# Side-chain replacements in a minibinder against an archaeal acylphosphatase

Target acylphosphatase sequence: MQIRAIAIVHGKVQGVGFRAATRALALDLGVKGYVENLSDGTVRVVAEAEEDIMENFLKCIEARELFGKNIVSKMDVTRENATGEFNDFSILR

Starting minibinder sequence, 67 residues: EEEEEEEEKREFFEFIVARLMTMFAQRIAQILRAGLSPEERREELREVYRRMRRVLRDVEEELRGEN

The site centred on a target loop, K12 to G17, and the helix that followed it, F18 to D28. That helix presented the small side chains of A20, A21 and A24, with charged R23 and D28 nearby. Target L66, K69, I71, I91 and R93 bordered the site, and the binder lay across it with two helices.

All structures and changes in binding described here were predicted by computation, not measured. Each design was compared with the parent, meaning the best design up to that point.

Design 1. The binder bearing E62→Q was predicted to underperform the parent by a wide margin. In the parent, E62 on helix 2 lay against target G15 and G17 and hydrogen-bonded to the backbone from G15 through R19. With glutamine, the binder could not be placed reliably. Glutamine has nearly the shape of glutamate but no charge, which suggested that this stretch of backbone, with its partially positive NH groups, favored an anion.

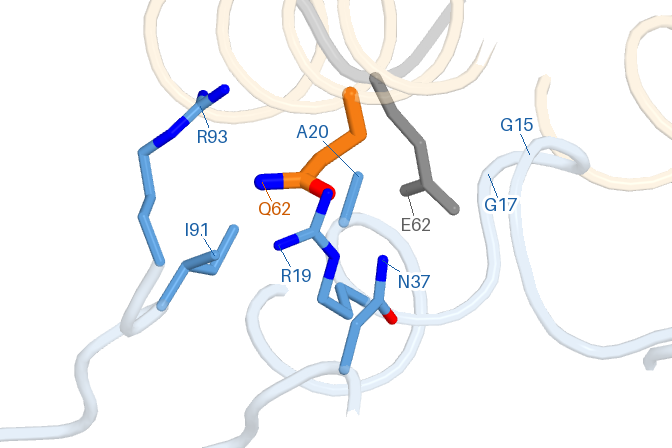
E62→Q, laid onto the parent's pose, with the old side chain gray, the new one orange and target residues, including G15, G17, R19 and A20, blue. Each close-up shows one of several predicted models, with close polar atoms joined by dashes; the discussion ignores those that don't recur across predictions.

Design 2. With E62→I, predicted binding went down sharply. No dependable pose emerged to replace the one held by glutamate's hydrogen bonds. An isoleucine side chain cannot accept such bonds, so it probably left the target's backbone groups without a partner.

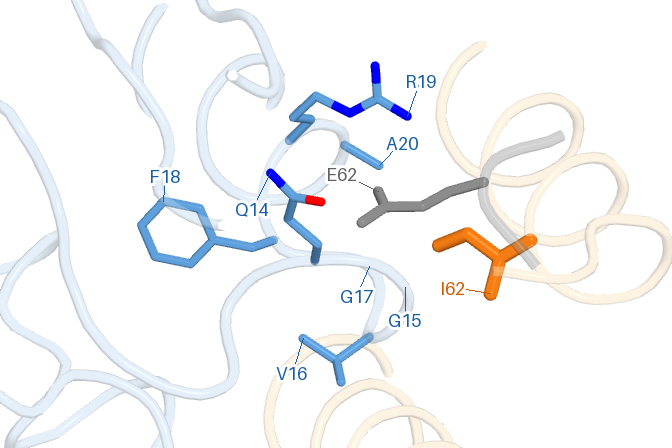
E62→I, overlaid on the parent's pose beside target residues Q14 through A20.

Design 3. For the F13→V variant, modelled binding persisted about unchanged. On helix 1, F13 had only grazed target V16, whereas valine rested against it. Elsewhere, binder E11 gained a salt bridge to target K69, binder F12 met the same lysine, and binder E62 touched target R19. The added contacts brought no clear advantage, and the parent kept F13.

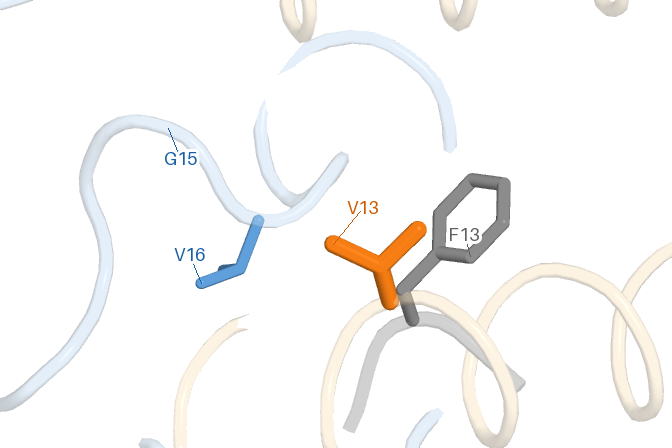
F13→V beside target G15 and V16.

Design 4. The binder carrying M23→Y fell far short of the parent in the prediction. M23, on helix 1, had lain against target A24 and D28, and the tyrosine variant had no trustworthy pose. A rigid aromatic ring may have been too bulky for a space that flexible methionine could adapt to.

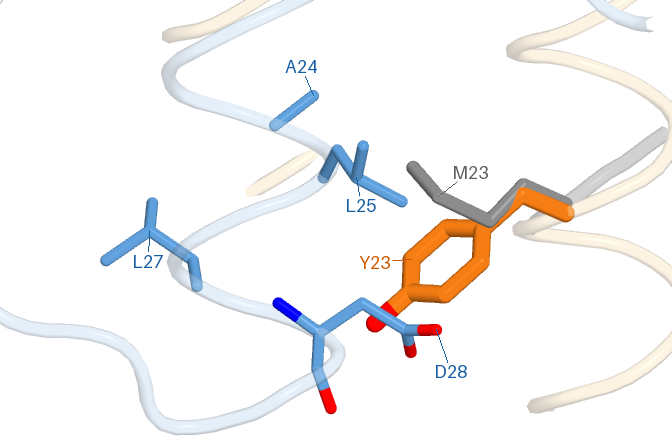
M23→Y, superimposed on the parent's pose near target A24, L25, L27 and D28.

Design 5. On replacement E62→T, computed binding went down. The binder's placement became uncertain, as it had with glutamine and isoleucine. Threonine can form hydrogen bonds, but its short, neutral side chain probably could not engage the target's G15 to R19 backbone as the carboxylate had.

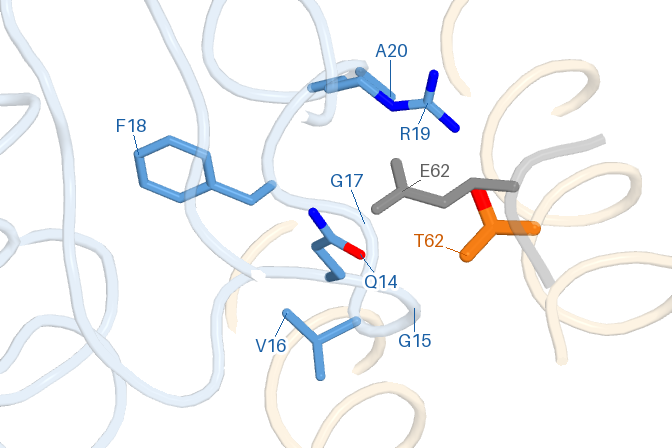
E62→T, laid onto the parent's pose next to target Q14 through A20.

Design 6. For the E62→H variant, binding was expected to deteriorate greatly. Histidine offered a polar ring in place of the carboxylate at the target loop, and no reliable complex resulted. Glutamine, isoleucine, threonine and histidine differ in size and polarity, so the missing negative charge was the simplest explanation for all four losses.

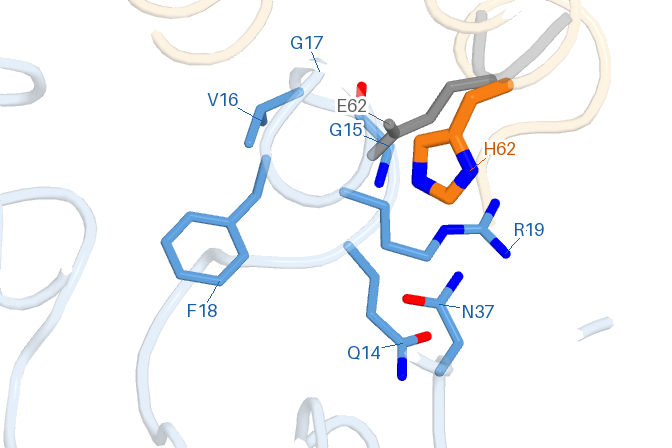
E62→H, overlaid on the parent's pose with target Q14 through R19 and N37.

Design 7. The binder bearing L20→I was predicted to outperform the parent by a large margin. L20, on helix 1, had contacted target A21, while isoleucine covered A20, A21 and A24. The two side chains are isomers, but isoleucine branches closer to the backbone, which apparently suited the shallow surface formed by these alanines. This design became the parent.

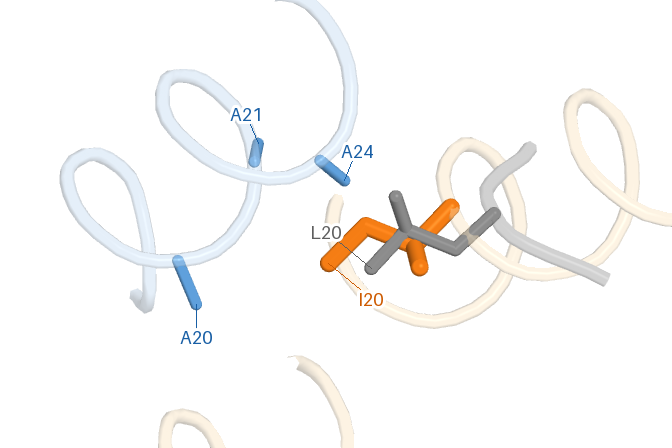
L20→I against target A20, A21 and A24.

Design 8. With R51→F, modelled binding dropped steeply. R51, on helix 2, had leaned on target L27. Phenylalanine might seem a natural partner for leucine, yet the variant could not be positioned with confidence. The ring may have fitted poorly, though there were no new contacts from which to judge.

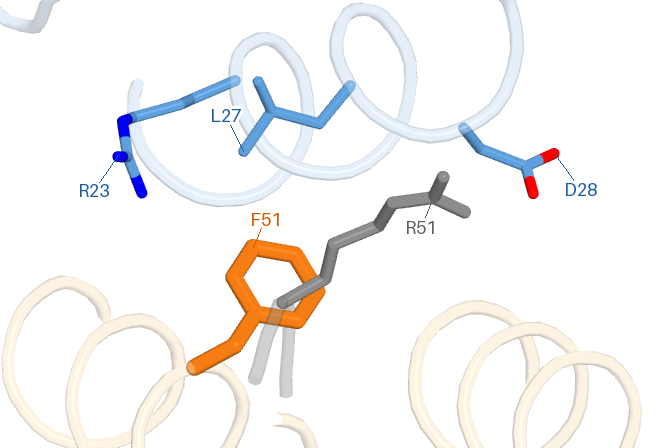
R51→F near target R23, L27 and D28.

Design 9. For the E11→G variant, predicted binding deteriorated. In the parent, E11 on helix 1 formed a salt bridge with target K69, whereas glycine made no lasting contact with the target. Losing the charge pair was a likely cause, and glycine's tendency to loosen helices may have added to it.

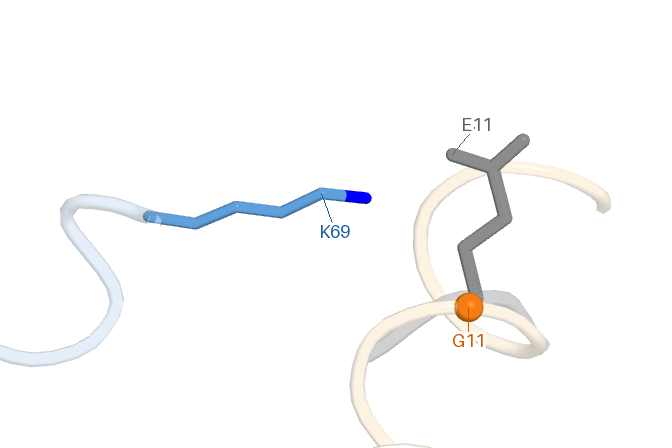
E11→G opposite target K69.

Design 10. The binder carrying E11→S greatly underperformed the parent in the computation. Serine, like glycine, had no charge to offer target K69, and this time no well-defined pose was found. Both results pointed to a useful salt bridge, although the contacts did not explain why serine cost more.

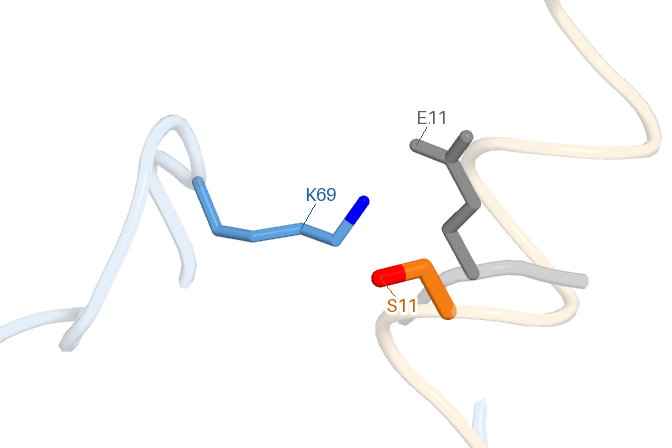
E11→S opposite target K69.

Design 11. With F13→M, expected binding went down. In this parent, F13 lay against both target V16 and G17. Methionine reached only V16, and binder I20 also lost its contact with target A20. Since valine had been tolerated in the starting design, an aromatic ring was not clearly required, and the loss may have reflected a small shift in how helix 1 sat.

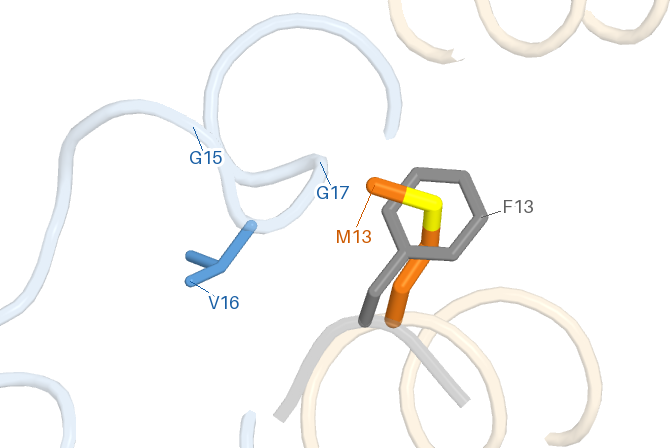
F13→M beside target G15, V16 and G17.

Design 12. For the R51→D variant, binding to the target was predicted to improve. Aspartate kept the contact with target L27. Binder F24, R27 and V55 gained close contacts with target A24, D28 and A20 respectively, while binder R54 lost touch with L27. A short side chain may have let the helices settle better than bulky arginine or phenylalanine did, and less positive charge near target R23 could also have helped. This design, carrying I20 and D51, became the parent.

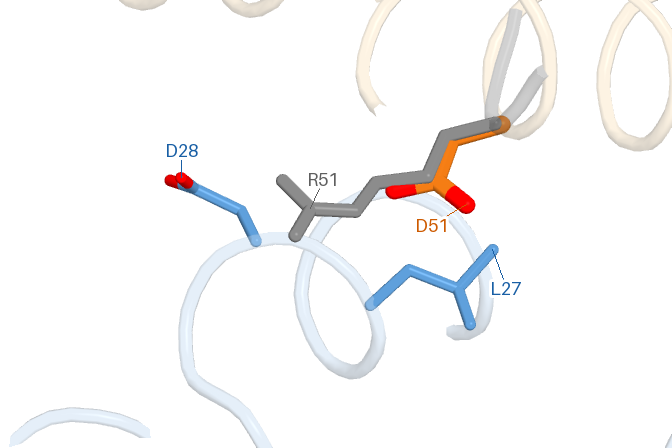
R51→D near target L27 and D28.

Design 13. The binder bearing E5→R was computed to underperform the parent. Neither residue at this position, early in helix 1, made a persistent contact with the target, so the contacts did not explain the loss. Longer-range repulsion from target K12 was one possibility.

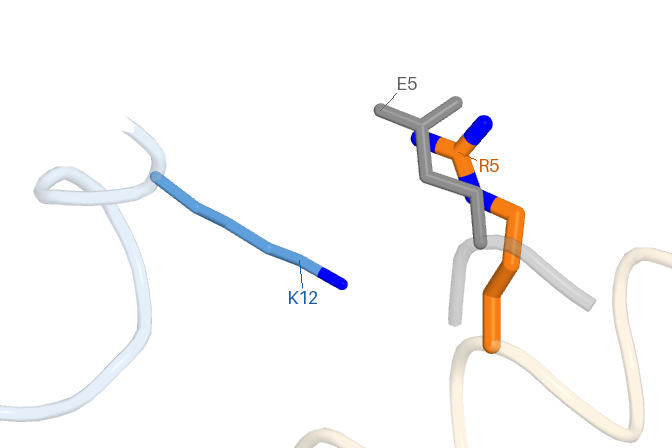
E5→R shown with target K12.

Design 14. With F12→I, predicted binding went up. On helix 1, F12 had touched target K12, V16, N70 and I71, and isoleucine kept all but N70. A compact aliphatic side chain perhaps fitted between V16 and I71 more comfortably than the ring, even while reaching less of the target. I12 joined I20 and D51 in the new parent.

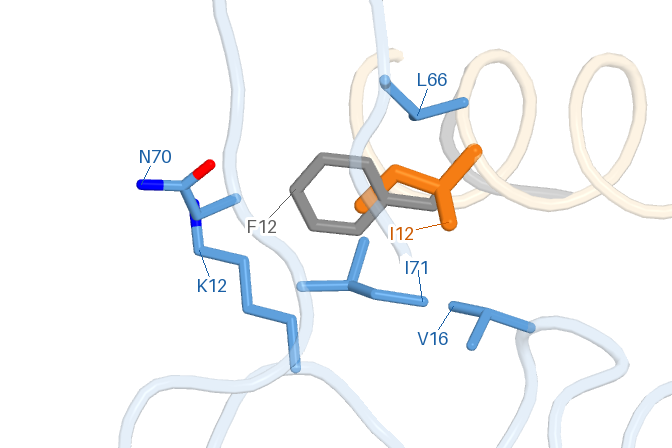
F12→I among target K12, V16, L66, N70 and I71.

Design 15. For the E8→W variant, modelled binding deteriorated. E8, on helix 1, had lain along target K12 and formed a salt bridge with it. Tryptophan still touched K12 and reached target I71, but the salt bridge disappeared, as did the contacts of binder I12 with target K12 and binder V55 with target A20. The added hydrophobic surface apparently did not repay those losses.

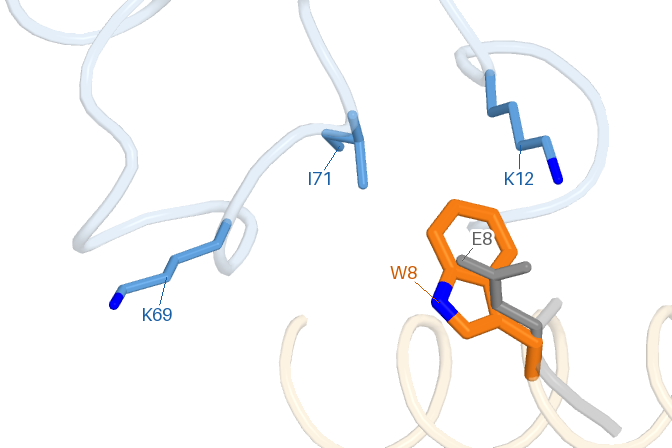
E8→W near target K12, K69 and I71.

Design 16. The binder carrying M23→I was predicted to perform much like the parent. Isoleucine met the same target residues as methionine did in this parent: A24, L25 and D28. Binder F15 gained contact with target I71, binder I16 with target F18, and binder D58 formed a salt bridge with target R93, while binder R19 lost its hydrogen bond to the backbone of target E65. These changes may have offset one another, and M23 was retained.

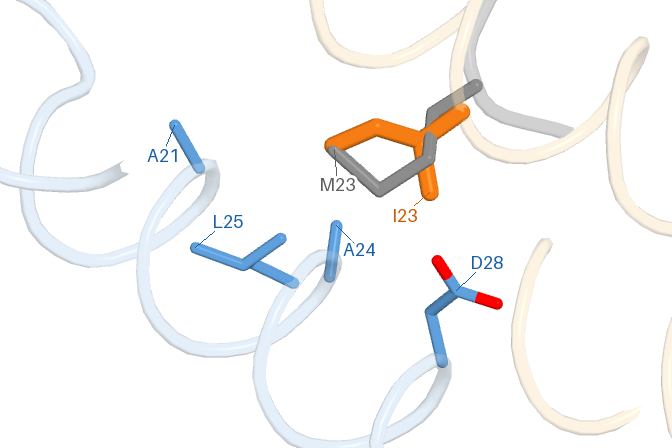
M23→I beside target A21, A24, L25 and D28.

The best design overall was design 14, which combined F12→I, L20→I and R51→D and was predicted to bind far better than the starting binder.

Its sequence: EEEEEEEEKREIFEFIVARIMTMFAQRIAQILRAGLSPEERREELREVYRDMRRVLRDVEEELRGEN

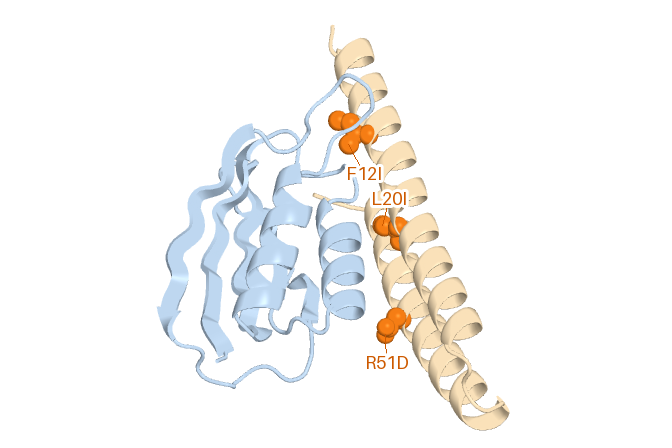
The whole final complex, with the target pale blue, the binder pale orange and the replaced side chains I12, I20 and D51 as orange spheres.

Taken together, the predictions favored a binder that offered a carboxylate to the target's glycine-containing loop. In the confidently modelled final complex, binder E62 hydrogen-bonded to the backbone of target G15, V16 and G17 and formed a salt bridge with target R19. Every replacement tried there lowered predicted binding, even the similarly shaped glutamine.

On the hydrophobic surfaces, the predictions favored compact aliphatic side chains: isoleucine at binder position 20 over target A20, A21 and A24, and isoleucine at position 12 against target V16 and I71. Binder position 23 accepted methionine or isoleucine, and position 13 accepted phenylalanine or, in the starting design, valine. Beside target L27, the short, acidic D51 was the best residue tried. Binder I16 and V55 also contributed packing but were never varied.

Around the rim, the predictions favored keeping binder E8 and E11 opposite target K12 and K69. Binder D58 and E61 made similar pairs with target R23 and R93, though their importance went untested. The changes to avoid, by these predictions, were removing the acid at binder position 8, 11 or 62, placing aromatic rings at 8, 23 or 51, and introducing methionine at 13 or arginine at 5.